An antibody Fv against a Pseudomonadota carrier domain

A histidine near the end of a helix was the landmark of this site, with loops from both antibody chains gathered around it. It belonged to the target, a carrier domain-containing protein from Pseudomonadota. All structures and binding outcomes described here were computed predictions, and none was measured at the bench.

Target sequence: MPHLEAVKHILSTTLGLGRQALDAETPLLGSIPELDSMAVVNVITALEGHFGIAVADDEIHARHFSTVATLAEFVREKLR

Starting Fv: VH: QITLKESGPTLVKPTQTLTLTCTVSGFSLTDNNVHWIRQPPGKALEWLGVILRSGRKFYNAAFMSRLTITKDNSKNQVVLTMNNMDPVDTATYYCARTITGAPRFDYWGQGTLVTVSS VL: DIQMTQSPSSLSASVGDRVTITCKASQDIFIFLAWYQQKPGKAPKLLIYDASNRATGVPDRFSGSGYGTDFTFTISSLQPEDIATYFCQQTIQLPRTFGQGTKLEIK

Numbering is sequential along each chain rather than following an antibody scheme. Antibody residues are marked heavy or light, and all others are the target's.

That histidine was H50. In the starting model, heavy P103, light F32 and light I92 lay against it, and the backbones of light T91 and light I92 hydrogen-bonded to it. The main chain from G49 to G52 bonded with light R96, heavy G101 and heavy N33. On one flank, CDR-H2 reached E48, A54 and K78. On the other, CDR-L1 met the helix carrying E5, A6 and H9.

The first variant combined light F30R and light I92S, and was, in summary, a large predicted setback. In the parent, light F30 rested on E5, while light I92 in CDR-L3 fitted against H9, I10 and H50. The variant could not be placed reliably on the target. Trading both hydrophobic side chains for polar ones probably removed useful packing, although their shares could not be separated.

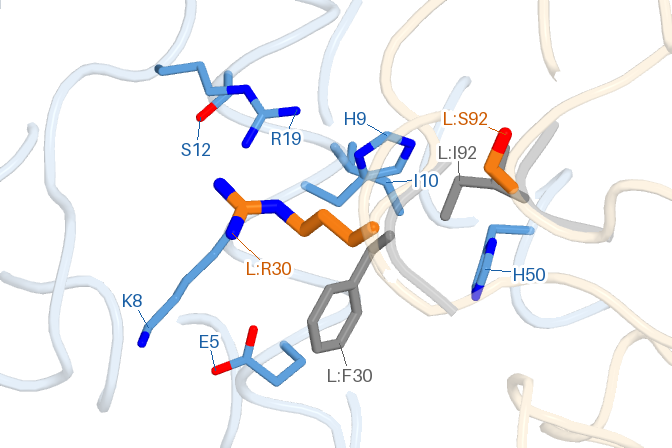
Light F30R and light I92S near target E5, H9, I10 and H50, with old side chains gray, new ones orange and target residues blue. These views use one predicted model apiece and draw its polar contacts as dashes; some don't hold up in repeat predictions, and the text doesn't count them.

In this binder, heavy L52W with light I92P sharply reduced predicted binding. Heavy L52 had covered the target loop at G52 and I53, and light I92 had engaged H50 through its backbone as well as by packing. No trustworthy complex emerged. Tryptophan may have been too bulky for the loop, or proline may have distorted CDR-L3.

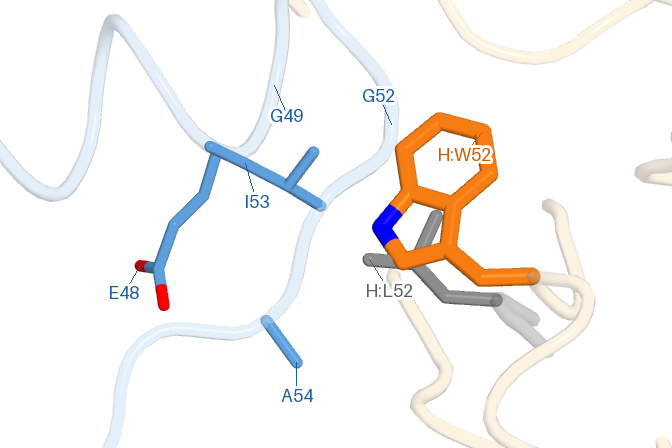
Heavy L52W beside target G52, I53 and A54.

According to the structural model, heavy R56K increased binding to the target. The arginine in CDR-H2 had formed a salt bridge with E48 and leaned on A54. Lysine preserved both interactions and also packed against E48, so its slimmer tip perhaps brought the positive charge to the glutamate more comfortably. This variant became the parent.

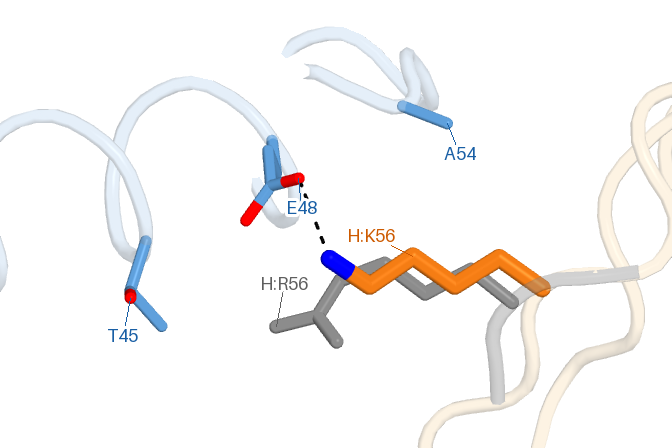
Heavy R56K with target T45, E48 and A54.

The takeaway for heavy F58Y with light R96K was that predicted binding deteriorated badly. The tyrosine retained the ring's contact with E48 and added a hydrogen bond to it, and heavy T100 gained a bond to the G52 backbone. But where light R96 had bonded to the backbones of G49 and H50, lysine only grazed G49, and light I92 stopped packing against H50. The likelier cause was losing arginine's broad guanidinium group, which can span neighbouring carbonyls, though neither substitution was tried alone.

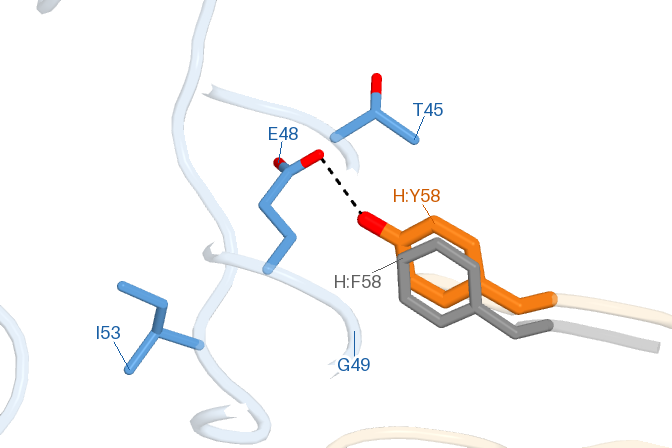
Heavy F58Y near target E48, G49 and I53.

The computed outcome of heavy N33L with light F32L was a large loss of binding. Heavy N33 in CDR-H1 had hydrogen-bonded to the G52 backbone, which a leucine side chain cannot do. Light F32 had offered a flat aromatic surface to A6 and H50. Either loss could have mattered, and the variant's position was too uncertain to show new contacts.

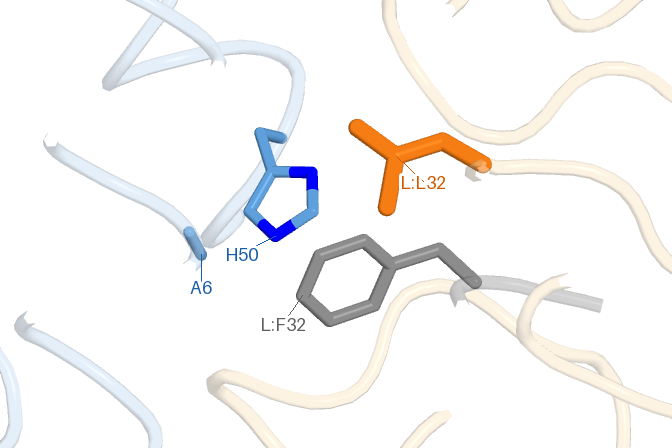
Light F32L with target A6 and H50.

Heavy D31E was, in short, a neutral change in the prediction. Neither acid made lasting contact with the target from this CDR-H1 position, so an extra methylene presumably had little to affect. The parent kept its aspartate.

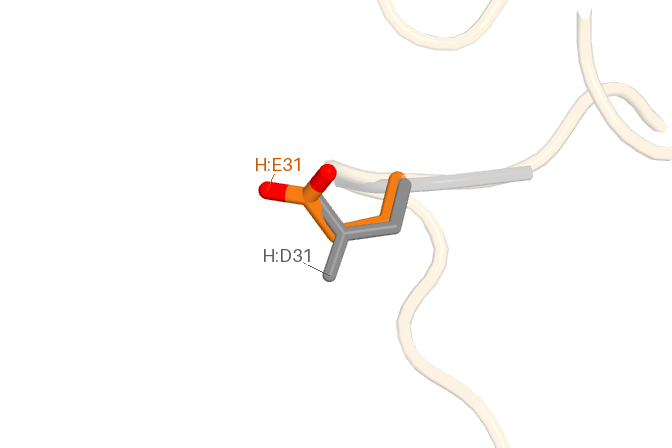
Heavy D31E, with no target residue close enough to be drawn.

Heavy T100V together with light I92L boosted this binder's predicted binding. In CDR-H3, valine merely brushed F51, G52, I53 and L79, as threonine had. Light L92 kept the backbone hydrogen bond to H50 but lacked the isoleucine's packing on I10 and H50. The contacts therefore did not explain the gain. Both substitutions were carried into the new parent.

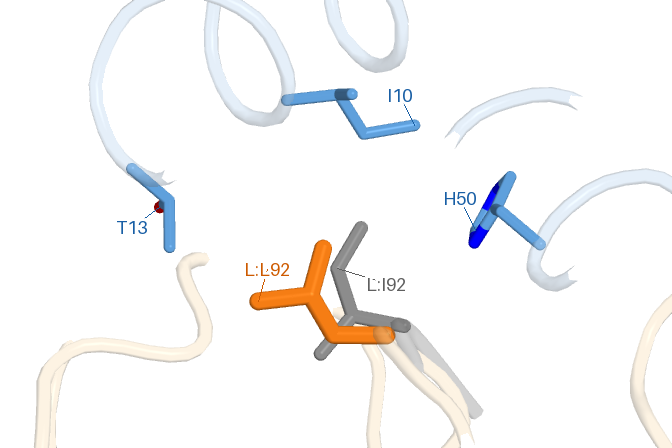
Light I92L near target I10, T13 and H50.

In the model, heavy P103S with light D28F decreased binding to the target. Serine replaced the proline's packing against H50 with a hydrogen bond to that residue's backbone. Light D28 had no persistent contact in this parent, and phenylalanine scarcely reached R19. Nearby, light F32 picked up H9 while light F30 let go of E5. The new bond may have been poor compensation for the proline ring, or the extra aromatic may have unsettled CDR-L1.

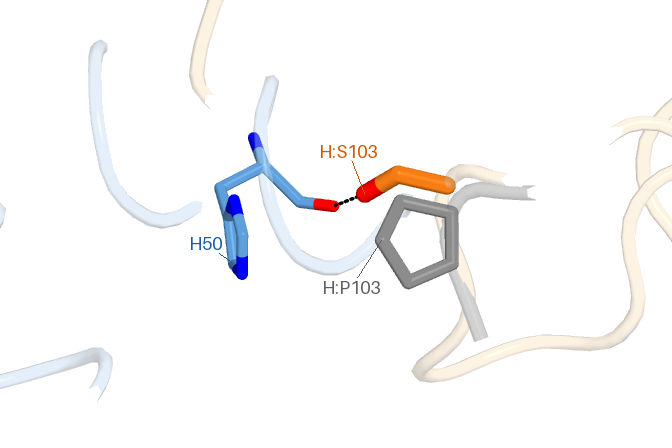
Heavy P103S beside target H50.

For heavy K56H with heavy G101E, the upshot was that expected binding fell steeply. Heavy K56 had paired with E48, and heavy G101 had made a main-chain hydrogen bond with F51. The variant gave no dependable arrangement to inspect. Histidine, shorter than lysine and mostly neutral, would be a poor salt-bridge partner, while glutamate would bring bulk and charge up to the hydrophobic F51 and L79.

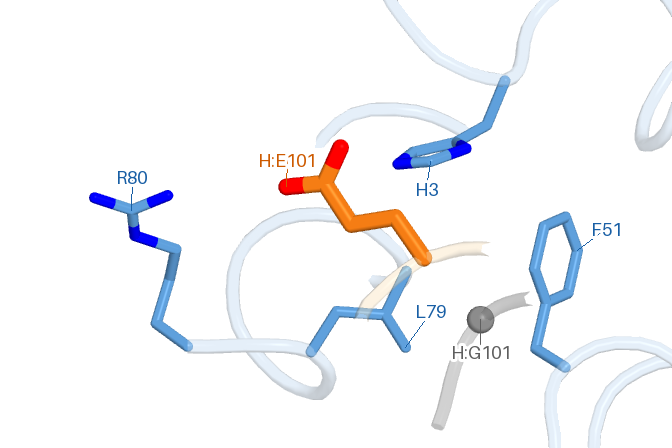
Heavy G101E among target H3, F51, L79 and R80.

The result of light D28G with light L94T was a loss of predicted binding. Glycine made a backbone hydrogen bond to H9, where the parent's aspartate had held no stable contact, and threonine sat on G49 as leucine had. Nothing in those contacts accounted for the decline, although glycine might have made CDR-L1 more flexible.

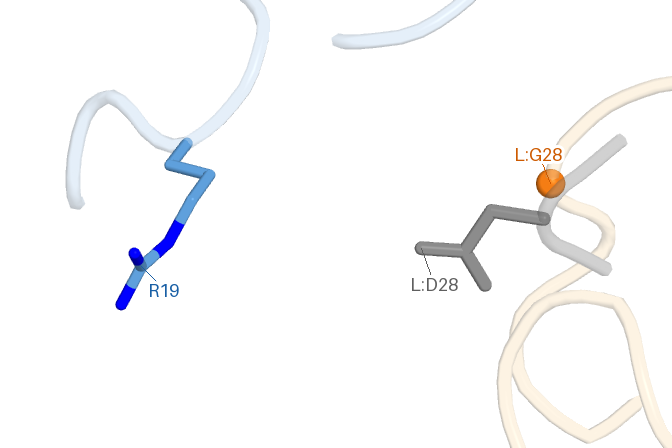
Light D28G with target R19.

Heavy F58H with heavy R104W amounted to a predicted setback. Histidine stayed against E48 and hydrogen-bonded to it, while heavy position 104 had no steady hold on the target with either side chain. Heavy K56 gained contacts with E48 and V55, but heavy L52 came off I53, and the backbone of the target lost bonds from heavy R53 at R80 and light R96 at H50. As with tyrosine at heavy 58, a new bond to E48 came in a variant that fared worse overall.

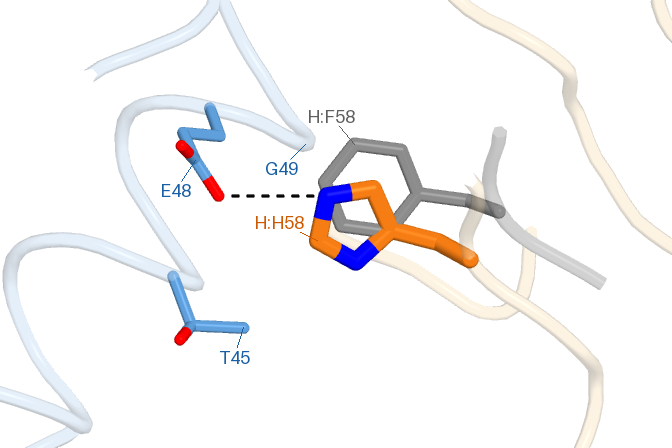
Heavy F58H near target T45, E48 and G49.

In this Fv, heavy G101M alone greatly reduced modelled binding. The main-chain bond with F51 survived, and methionine added packing against H3, F51, V75 and L79, while heavy R53 lost its bond to the R80 backbone. The added contacts would hardly have suggested such a drop. Taken with the glutamate variant, the result implied that the loop needed glycine's small size or backbone freedom to sit well here.

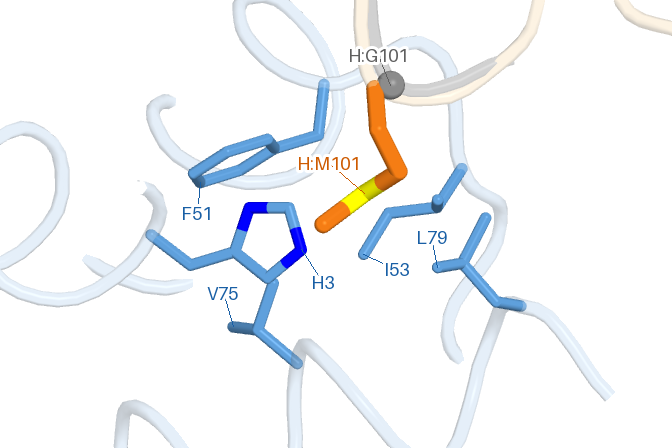
Heavy G101M among target H3, F51, V75 and L79.

By the model's account, heavy V100P with light L94E increased binding to the target. Proline, like valine, only skimmed F51, G52 and L79, and no longer reached I53. Glutamate lay against G49 just as leucine had. With the contacts so little changed, the reason was unclear: proline may have steadied CDR-H3, or glutamate may have suited its surroundings in CDR-L3. The pair went forward as the new parent.

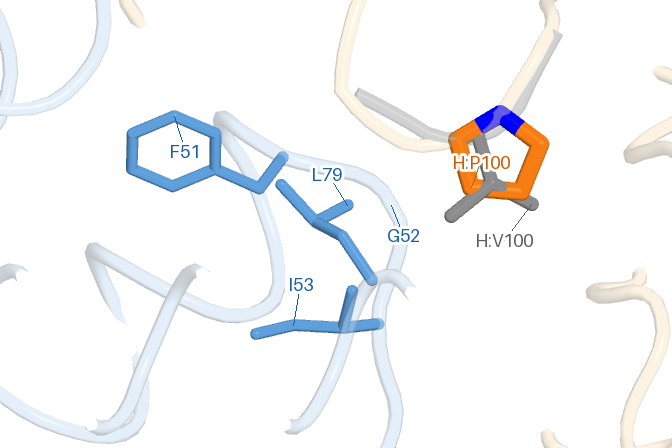
Heavy V100P near target F51, G52, I53 and L79.

The message from heavy P103D was that predicted binding deteriorated. Aspartate still lay against H50, so simply touching the histidine was not enough. Proline's nonpolar ring, or the constraint it placed on CDR-H3, seemed to matter, which also fitted the earlier serine variant.

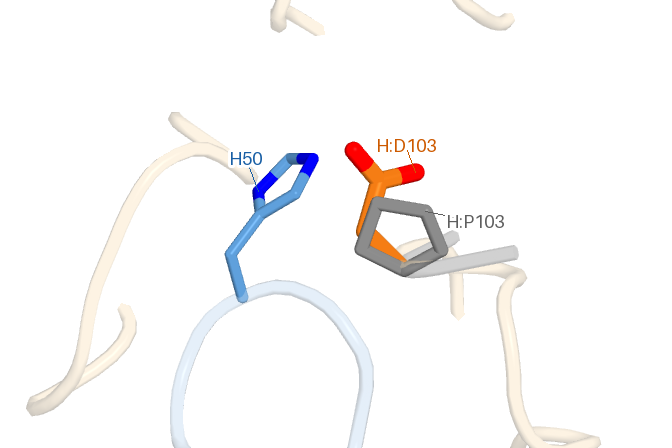
Heavy P103D beside target H50.

The outcome of light I29V with light F32L was a loss of computed binding. Light position 29 made only glancing contact with H9 before and after. Leucine at light 32 held on to H50 but no longer reached A6. Both variants carrying this leucine did worse, suggesting that the aromatic ring usefully bridged the two helices, although each had a second substitution.

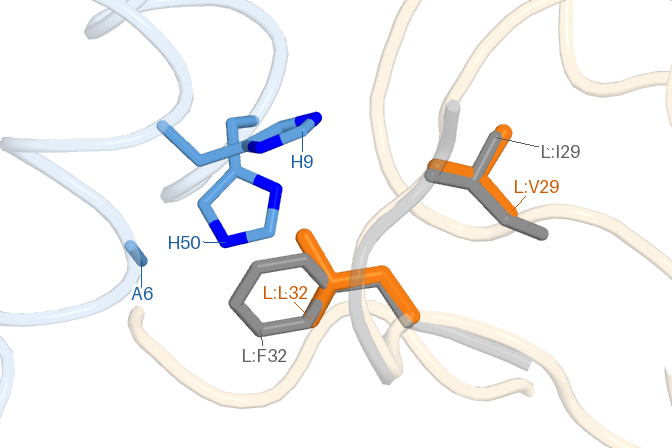
Light F32L and light I29V with target A6, H9 and H50.

Taken together, heavy P100V and light E94I were a predicted setback. Valine settled against L79, which proline had only skimmed, and isoleucine maintained the contact with G49. The contacts offered no clear cause. The result agreed with the earlier preference for proline and glutamate at these positions, again without showing which mattered more.

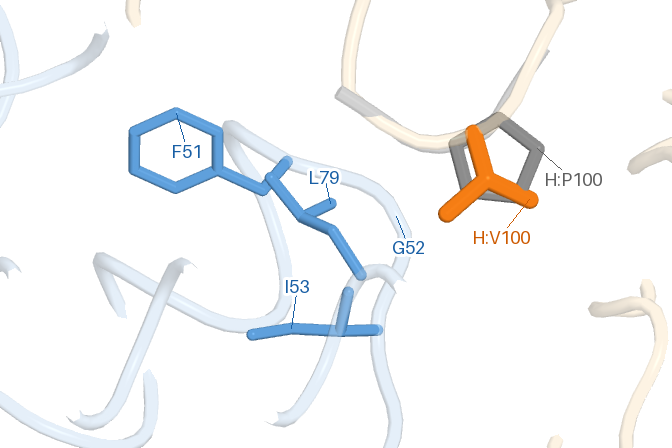
Heavy P100V near target F51, G52, I53 and L79.

In this binder, heavy R53E with heavy P103D cut predicted binding severely. Heavy R53 had hydrogen-bonded to the backbones of K78, L79 and R80, at the end of the target chain. Glutamate, unable to donate such bonds, retained only a faint contact with G52, while heavy D103 still lay on H50. Because heavy P103D alone had cost less in the same parent, the further loss probably came from replacing the arginine.

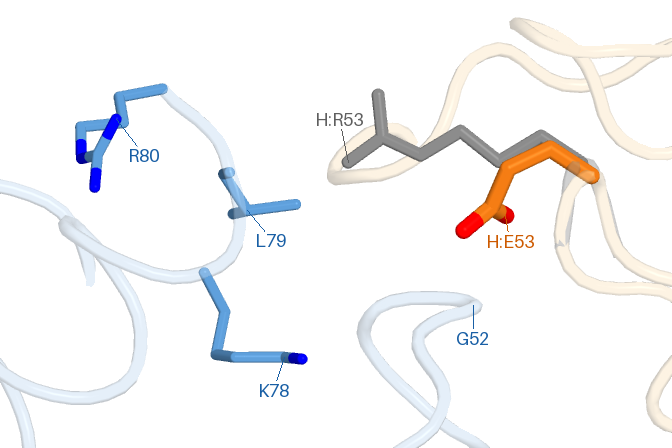
Heavy R53E with target G52, K78, L79 and R80.

The best design overall carried heavy R56K, heavy T100P, light I92L and light L94E. It was predicted to bind far better than the start, and its interface was modelled with confidence.

Final Fv: VH: QITLKESGPTLVKPTQTLTLTCTVSGFSLTDNNVHWIRQPPGKALEWLGVILRSGKKFYNAAFMSRLTITKDNSKNQVVLTMNNMDPVDTATYYCARTIPGAPRFDYWGQGTLVTVSS VL: DIQMTQSPSSLSASVGDRVTITCKASQDIFIFLAWYQQKPGKAPKLLIYDASNRATGVPDRFSGSGYGTDFTFTISSLQPEDIATYFCQQTLQEPRTFGQGTKLEIK

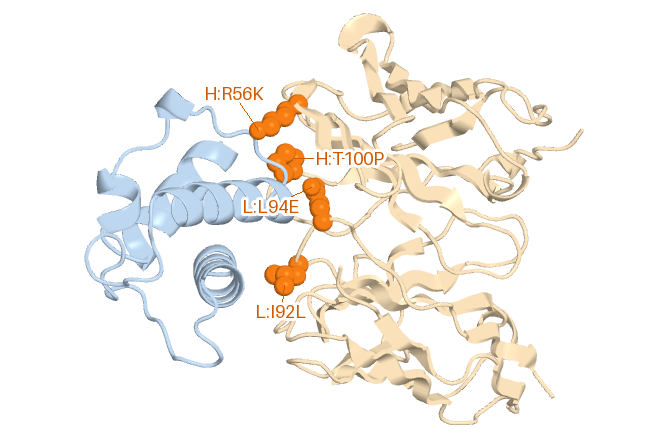
The whole final complex, with the target pale blue, the binder pale orange and side chains that differ from the start as orange spheres.

What the predictions favored against this target was a binder that enclosed H50 and satisfied the backbone around it. That meant proline at heavy 103 and, less certainly, phenylalanine at light 32, with the backbones of light 91 and light 92 bonding to the histidine. Glycine at heavy 101 held the main chain of F51, while light R96 and heavy N33 supplied side-chain hydrogen bonds to the backbones of G49 and G52. On the flanks, the predictions favored lysine at heavy 56 opposite E48 and arginine at heavy 53 against the end of the chain.

The better-predicted designs also kept hydrophobic side chains at heavy 52, heavy 58, light 30 and light 92, and the best had proline at heavy 100 with glutamate at light 94, though all that evidence came from paired substitutions. The clearest things to avoid were a large side chain at heavy 101 and an acid at heavy 53 or heavy 103. Extra contacts were no guarantee of better predicted binding, particularly when existing hydrogen bonds to the target's backbone were lost along the way.